The target is a GNAT family acetyltransferase from Eubacteriales.

Target sequence: MVERIDLFHLPFYKKEVFTGSDRGLRFWIGRAEIPGGAEEAPAETVLRVIVWPEPFALKHTEDEKKKSREFPFSEEGLDQAYDWIMGDGRNLILQ

Starting minibinder sequence: SEEEPRRELFDESLRNLRSFRRFVAREARDPGTERILRRQFRNMLRRLRRRFGGNSEYAREFRRF

In silico complex, binder last:
């Protein structure tokens, strides 16, 4: 079972992505940019989580099987991402 | 088959290890930080060995770390 400590901490995600698997669920965590709402507004940096069912890697899994959610790019956001992966995100995929 | 999904899982685990090694190389600028991050890397390797070490082919691949 994946533990929160296995996801490292925020500095890792500035340049790296994490992929993992837990009891039928696969997940990806990475940095993403969301365009600003207004024309001159700066892009917002977020954590993006993608979940999907085993057995294949992200790039070999049909888009219809994937669910995603964004969280603040912060330690709190990473904690929220972990909770979602192990809770509601998991239930969206495996239920 | 079970072999293909297990292989992909192992490859993802190796990718995570490579990513963490790059992270350590970038961020370990003082001896204290380096010691902490190297311990975490060794713990990751220990978990990988526990999960995959029963397969001699996989064991051979991660031994290079």
């Amino acid at each position: 079972m994946v533990e929160r400590i296995d996801l490292f901490h925020l500095p890792f995600y500035k340049k790296e992505v994490f992929t993992g698997s837990d009891r039928g669920l696969r997940f990806w965590i990475g940095r993403a940019e969301i365009p600003g709402g207004a024309e001159e507004a700066p892009a917002e940096t977020v954590l993006r989580v993608i979940v999907w069912p085993e057995p294949f890697a992200l790039k070999h899994t049909e888009d219809e099987k994937k669910k995603s959610r964004e969280f603040p790019f912060s330690e709190e956001g990473l904690d929220q991402a972990y909770d979602w992966i192990m809770g509601d995100g998991r239930n969206l995929i495996l239920q | 088959s079970e072999e293909e999904p297990r292989r992909e899982l192992f490859d993802e685990s190796l990718r995570n290890l490579r990513s963490f090694r790059r992270f350590v190389a970038r961020e370990a600028r003082d001896p204290g930080t380096e010691r902490i991050l190297r311990r975490q890397f060794r713990n990751m390797l220990r978990r990988l060995r526990r999960r995959f070490g029963g397969n001699s082919e996989y064991a051979r691949e991660f031994r290079r770390f």

All structures here are computed models, and the binding outcomes drawn from them are predictions, not measurements.

Step 1. What does R26I, in the binder's first helix, do to binding?

Result: The mutation is predicted to weaken binding. Binder Arg26 forms a salt bridge with target Glu16 and rests against target Lys15, despite their shared positive charge. Isoleucine removes that repulsion but cannot form the bridge, and the variant has no reliable placement on the target. The attraction seems to outweigh the repulsion. The starting sequence remains the working design.

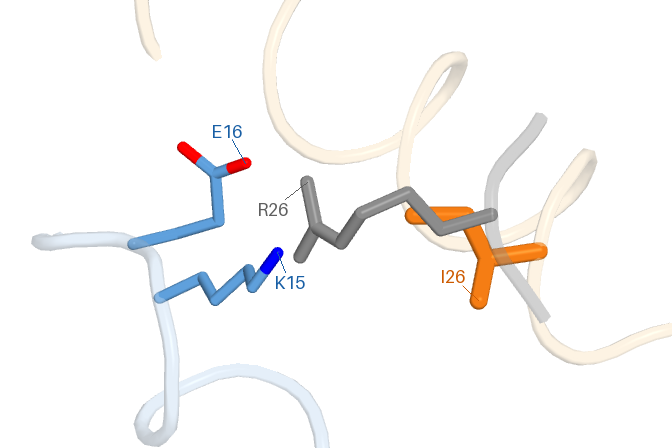
R26I beside target Lys15 and Glu16, with the old side chain in gray, the new one in orange and target residues in blue. Dashes in these pictures mark polar contacts in a single prediction; the text goes by what most predictions agree on, which may be fewer bonds.

Step 2. How does the design fare with N16E, in the middle of the first helix?

Result: Predicted binding weakens, and the mutation is dropped. Binder Asn16 lies against target Phe18 and hydrogen-bonds to the backbone of target Thr19, both in a strand. With glutamate, the modelled complex becomes uncertain. This side chain is longer, charged and unable to donate a hydrogen bond, so it probably suits the strand less well.

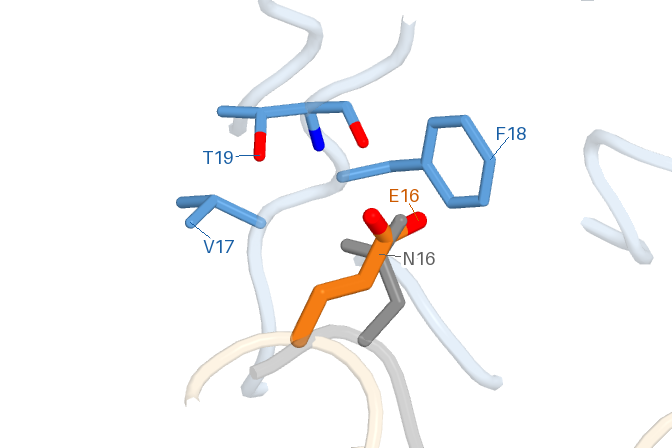
N16E with target Val17, Phe18 and Thr19.

Step 3. What about an aromatic ring at the same position, N16W?

Result: This too is predicted to weaken binding. Tryptophan could in principle cover more of target Phe18, but no convincing complex emerges. Like glutamate, it may be unable to reproduce the backbone hydrogen bond made by a small, neutral amide. The binder keeps Asn16.

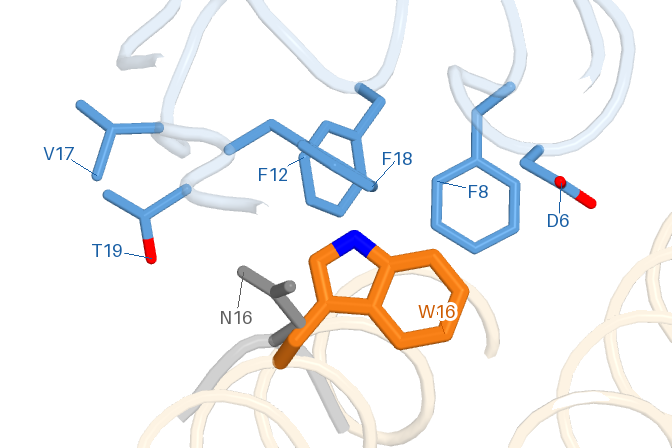
N16W among target Asp6, Phe8, Phe12, Val17, Phe18 and Thr19.

Step 4. What follows from reversing a first-helix charge with R26E?

Result: The reversal is predicted to weaken binding and is not kept. Glutamate might attract target Lys15, but it would repel target Glu16, the arginine's salt-bridge partner, and the binder's position becomes unclear. Together with step 1, this suggests that Glu16 is the more important charge to complement.

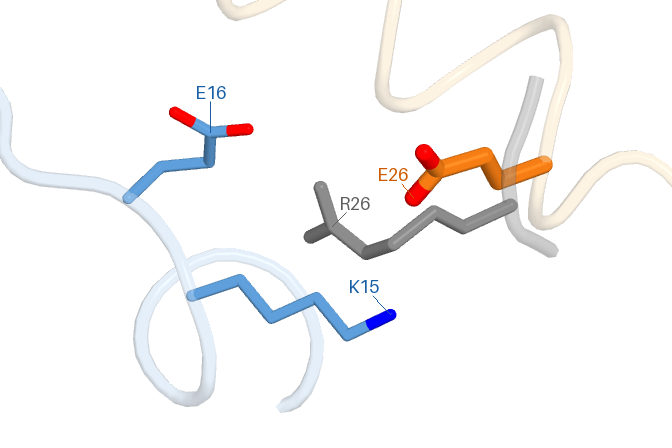
R26E next to target Lys15 and Glu16.

Step 5. What happens with N16E+Q40M, one mutation in each helix?

Result: Binding is expected to weaken, so neither is retained. Binder Gln40 only grazes target Ile5 and Phe8, a hydrophobic patch that methionine might suit, but the variant lacks a dependable bound arrangement. N16E is already unfavorable alone. Q40M does not rescue it, and its own effect remains unknown.

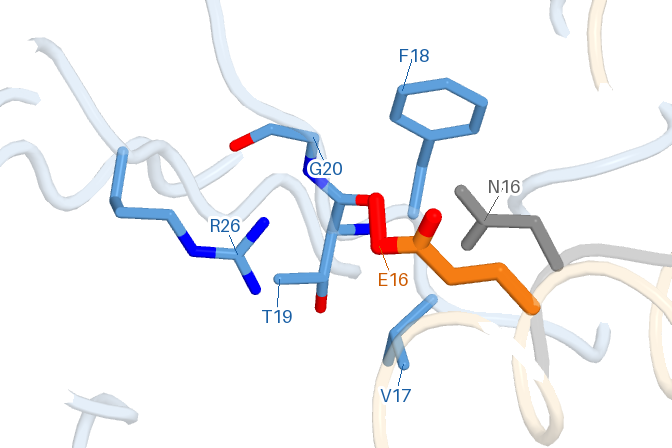
N16E with target Val17, Phe18, Thr19, Gly20 and Arg26.

Step 6. How does R15K+R51M, replacing an arginine in each helix, affect the design?

Result: The pair is predicted to weaken binding and is set aside. Binder Arg15 just reaches target Thr19, and binder Arg51 brushes target Ser21. Such marginal contacts do not explain why the variant cannot be placed reliably, and neither mutation can be singled out.

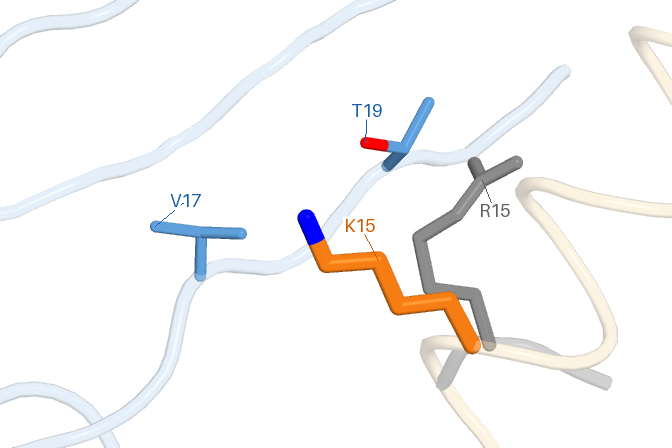
R15K near target Val17 and Thr19.

Step 7. What does L9D, early in the first helix, do?

Result: It is predicted to strengthen binding and joins the working design. Binder Leu9 only skims target Ser21 and Arg26, whereas Asp9 forms a salt bridge with that target arginine, although it also sits near the negative target Glu54.

Nearby contacts shift as well. Binder Arg6 gains a salt bridge with Glu54, and binder Glu12 now lies against target Gly20 and hydrogen-bonds to the backbone of Ser21. Binder Pro5 loses its contact with target Pro55, and binder Glu8 its hydrogen bond to the backbone of target Ala57. The new charge pairing appears to more than repay these losses.

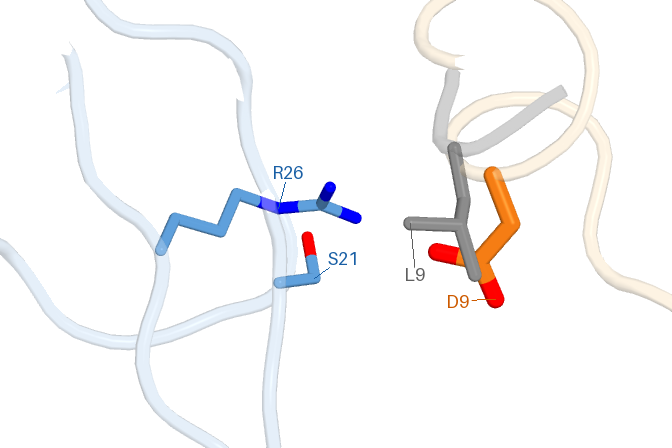
L9D with target Ser21 and Arg26.

Step 8. What is the effect of R6M, in the loop before the first helix?

Result: Predicted binding weakens sharply, so binder Arg6 stays. Methionine is long and flexible but has no charge to pair with target Glu54, and the model no longer settles on a clear complex. The arginine may also ease the repulsion between Glu54 and binder Asp9.

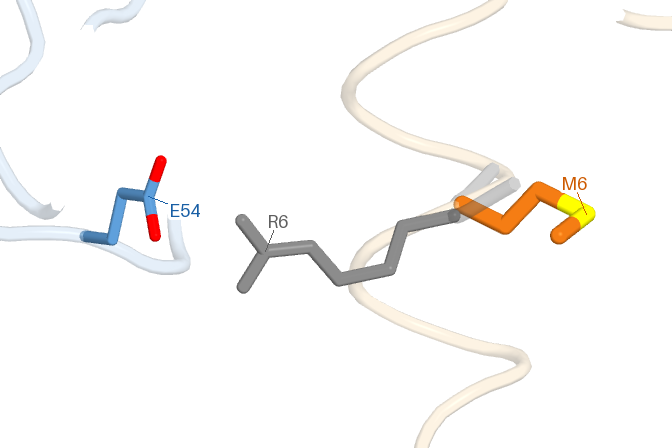
R6M beside target Glu54.

Step 9. How does the first helix respond to N16V+R22Y?

Result: The combination is predicted to weaken binding greatly and is discarded. Valine has no polar group to replace the hydrogen bond from binder Asn16 to target Thr19, and tyrosine cannot replace the salt bridge from binder Arg22 to target Glu16. The binder's placement becomes doubtful, and either loss, or both, could be responsible.

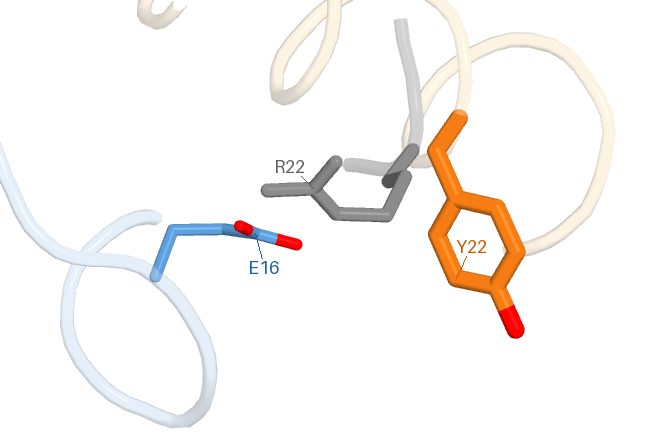
R22Y near target Glu16, with the variant laid onto the earlier design's pose.

Step 10. What comes of exchanging one first-helix ring for another with F20H?

Result: Binding is predicted to weaken by a wide margin, and binder Phe20 is retained. Its ring nestles against target Phe8 and Phe12, while the histidine variant gives no trustworthy complex. A smaller, more polar ring is probably a poor partner for this hydrophobic patch.

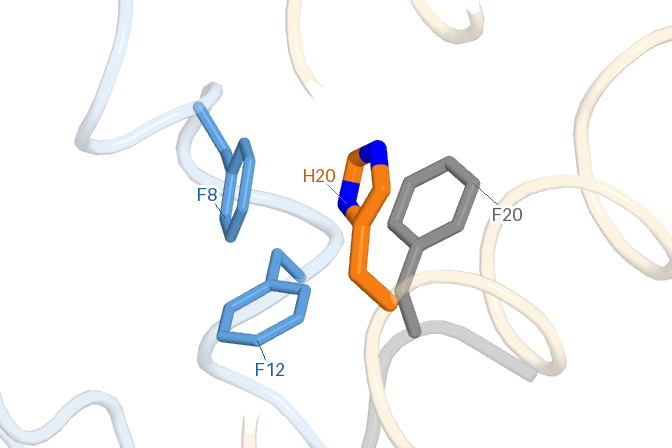
F20H with target Phe8 and Phe12.

Step 11. What does R15Y, also in the first helix, change?

Result: It is predicted to weaken binding and is left out. In the working design, binder Arg15 hydrogen-bonds to target Thr19, whereas tyrosine makes only glancing contact with target Val17. The unfavorable approach of binder Asp9 to target Glu54 also disappears, but that apparently does not make up for the lost hydrogen bond.

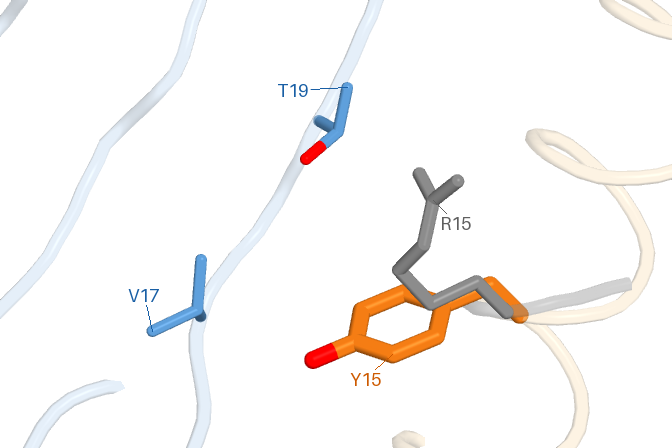
R15Y alongside target Val17 and Thr19.

Step 12. What happens when R22G+R26M replaces arginines on successive turns of the first helix?

Result: Modelled binding weakens severely, and both arginines stay. Each lies against target Glu16 and pairs with its charge, and binder Arg26 also contacts target Lys15. The variant has no well-defined binding position. Lost charge pairing is a likely cause, and glycine may also loosen the helix, but this step cannot separate the effects.

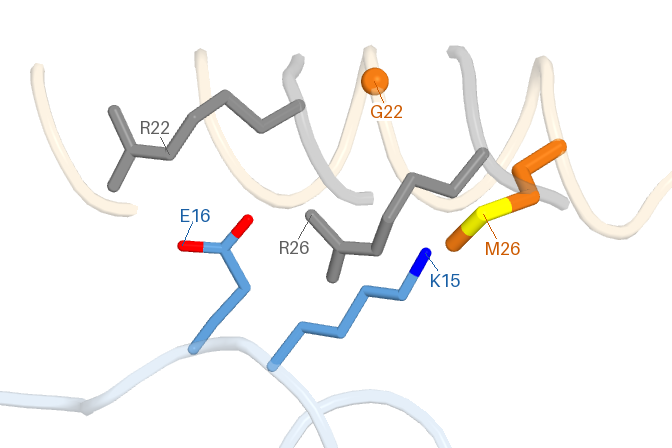
R22G+R26M with target Lys15 and Glu16.

Step 13. What does R22A do on its own?

Result: This single mutation is predicted to weaken binding greatly, so it is not adopted. Alanine cannot form the salt bridge to target Glu16, and the complex is again uncertain. Since alanine favors helices, the missing arginine side chain is a likelier cause than a disturbed fold. Binder Arg26 apparently cannot cover for Arg22.

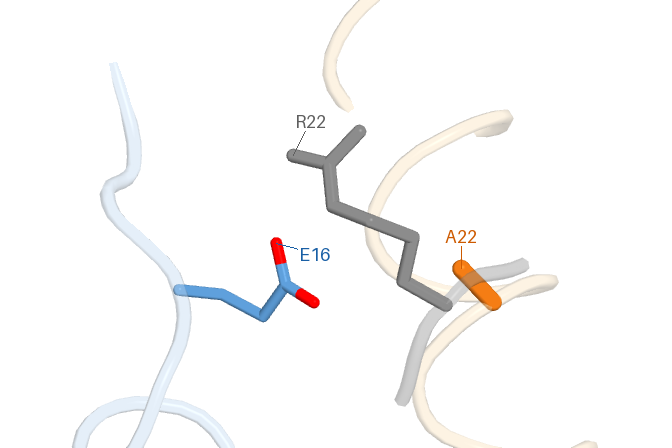
R22A beside target Glu16.

Step 14. How does adding a hydroxyl group through F20Y play out?

Result: Predicted binding weakens, though less than with histidine at this position. Binder Tyr20 still sits against target Phe8 and Phe12. Elsewhere, binder Arg26 loses its close packing with target Glu16, and binder Asp9 is no longer near target Glu54. Both replacements for Phe20 add polarity, which suggests that this spot prefers a wholly nonpolar ring. Phenylalanine stays.

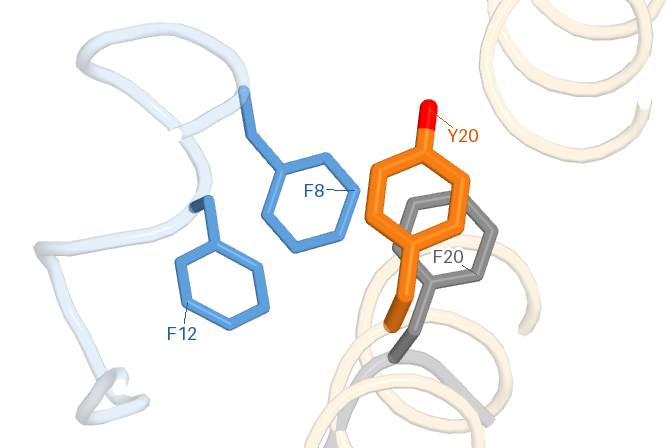
F20Y against target Phe8 and Phe12.

Step 15. What follows from shortening a loop side chain with R6A?

Result: The mutation is predicted to weaken binding, and the working design is unchanged. The salt bridge to target Glu54 is lost, and alanine makes no lasting contact. In the second helix, binder Gln40 gains contact with target Phe8 and binder Arg47 pairs with target Asp6, seemingly without compensating. Alanine costs less than methionine did, but both point to the value of a positive charge here.

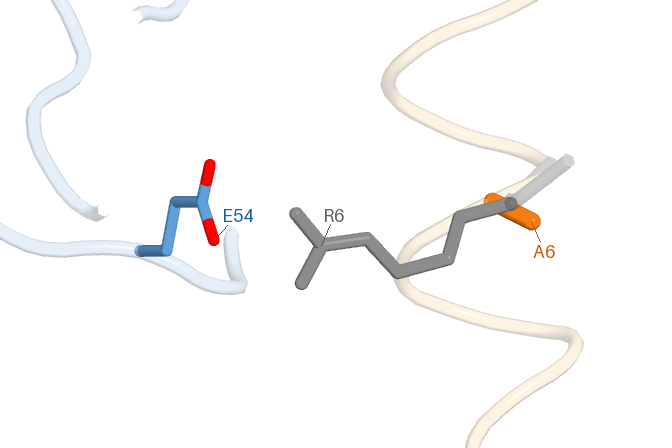
R6A near target Glu54.

Step 16. What is the effect of F23I+R26E, late in the first helix?

Result: Together they are predicted to weaken binding drastically, and neither is carried forward. Binder Phe23 rests on target Pro11 and Phe12. Isoleucine replaces its flat ring with a branched chain, while R26E turns an attraction to target Glu16 into a likely repulsion. No credible complex results. Because R26E was already unfavorable in step 4, the effect of F23I itself is unclear.

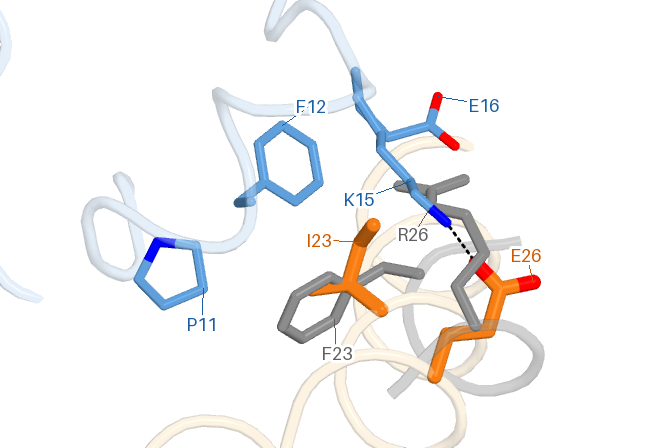
F23I+R26E with target Pro11, Phe12, Lys15 and Glu16.

Step 17. How does the design fare with F23H alone?

Result: It is predicted to strengthen binding greatly and enters the working design. Binder His23 lies against target Pro11 and Phe12 just as phenylalanine did, so the contacts do not explain the gain. One possibility is that a smaller, polar ring suits the edge of the hydrophobic patch, near charged residues. The same substitution had the opposite effect at binder position 20, only a turn away.

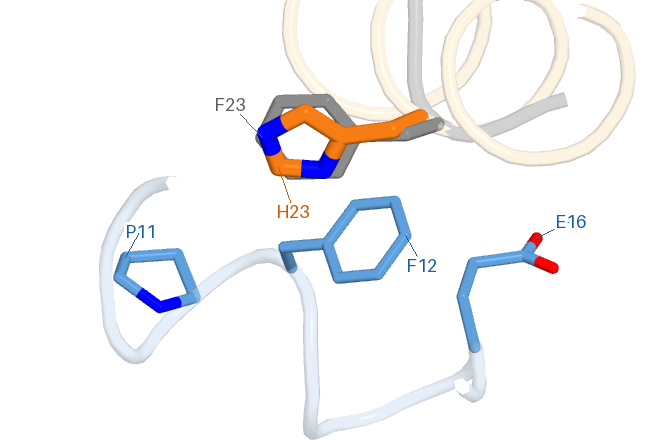
F23H with target Pro11, Phe12 and Glu16.

Step 18. What does R47K, in the second helix, do to binding?

Result: Predicted binding is essentially unchanged, and binder Arg47 stays. The arginine has no persistent target contact in this comparison, and lysine only brushes target Asp6. The salt bridge between Arg47 and Asp6 comes and goes across the models, suggesting a peripheral site where either positive side chain serves.

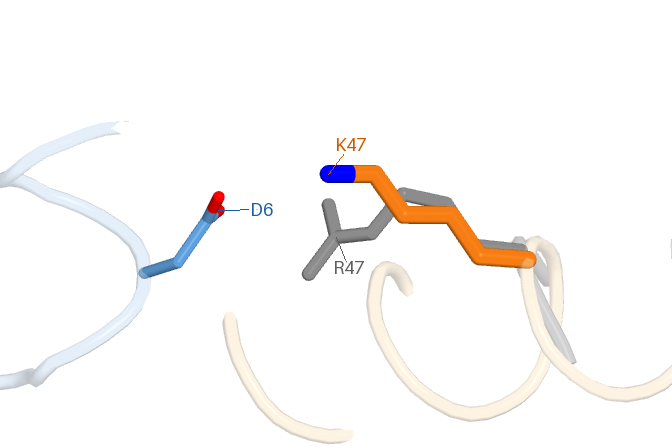
R47K near target Asp6.

Step 19. What happens with E4A+S19A, in the opening loop and the first helix?

Result: The pair is predicted to strengthen binding, and both mutations are kept. Binder position 4 makes no stable target contact before or after. Binder Ala19 lies against target Phe12 and Glu16 as serine did, but gives up the hydrogen bond to Glu16. Alanine may steady the helix and suit the neighboring ring, while removing binder Glu4 may improve the local charge balance. Neither mutation is tested alone, so the credit cannot be assigned.

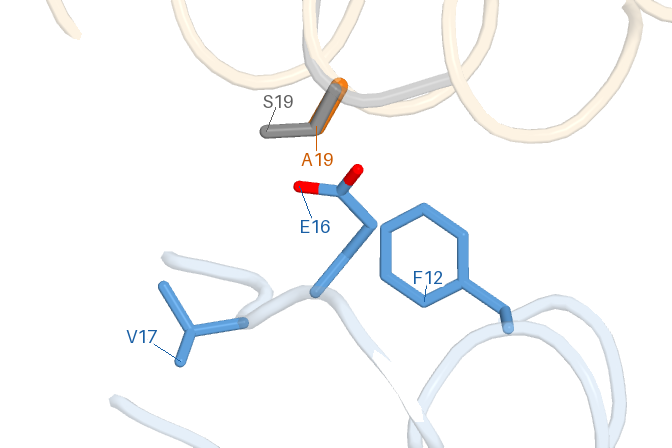
S19A with target Phe12, Glu16 and Val17.

The best design overall carries E4A+L9D+S19A+F23H. Its interface is modelled with confidence, and it is predicted to bind far more strongly than the starting design.

Final sequence: SEEAPRREDFDESLRNLRAFRRHVAREARDPGTERILRRQFRNMLRRLRRRFGGNSEYAREFRRF

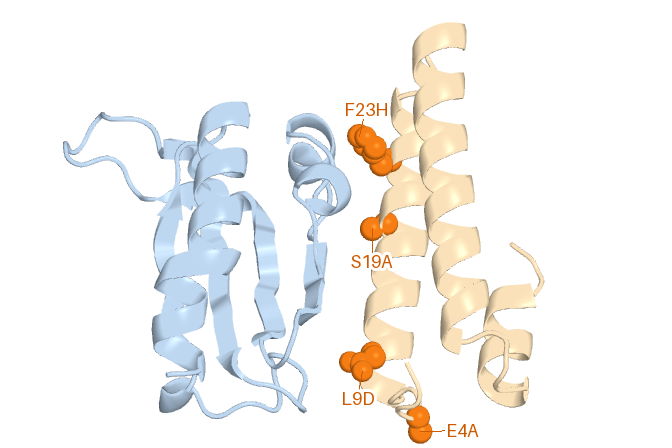
The whole final complex, with the target in pale blue, the binder in pale orange and the side chains that differ from the start as orange spheres.

Against this target, the predictions favor a binder whose first helix carries most of the interface, with nonpolar contacts flanked by matched charges. Binder Phe20 supplies a nonpolar ring for target Phe8 and Phe12, and binder Gln40 and Met44 add contact with Phe8 from the second helix. Histidine is preferred to phenylalanine at binder position 23, over target Pro11 and Phe12. Alanine fits binder position 19, at least in company with Ala4.

Along the target strand from Phe18 to Ser21, the models favor hydrogen-bonding side chains, notably the small amide of binder Asn16, with binder Glu12 also engaged and arginine preferred to tyrosine at position 15. At one end of the helix, binder Arg22 and Arg26 pair with target Glu16. At the other, binder Asp9 and Glu12 pair with target Arg26, and binder Arg6 with target Glu54.

The predictions argue against removing the positive charge at binder positions 6, 22 or 26, placing an acidic or bulky residue at position 16, or making the ring at position 20 more polar.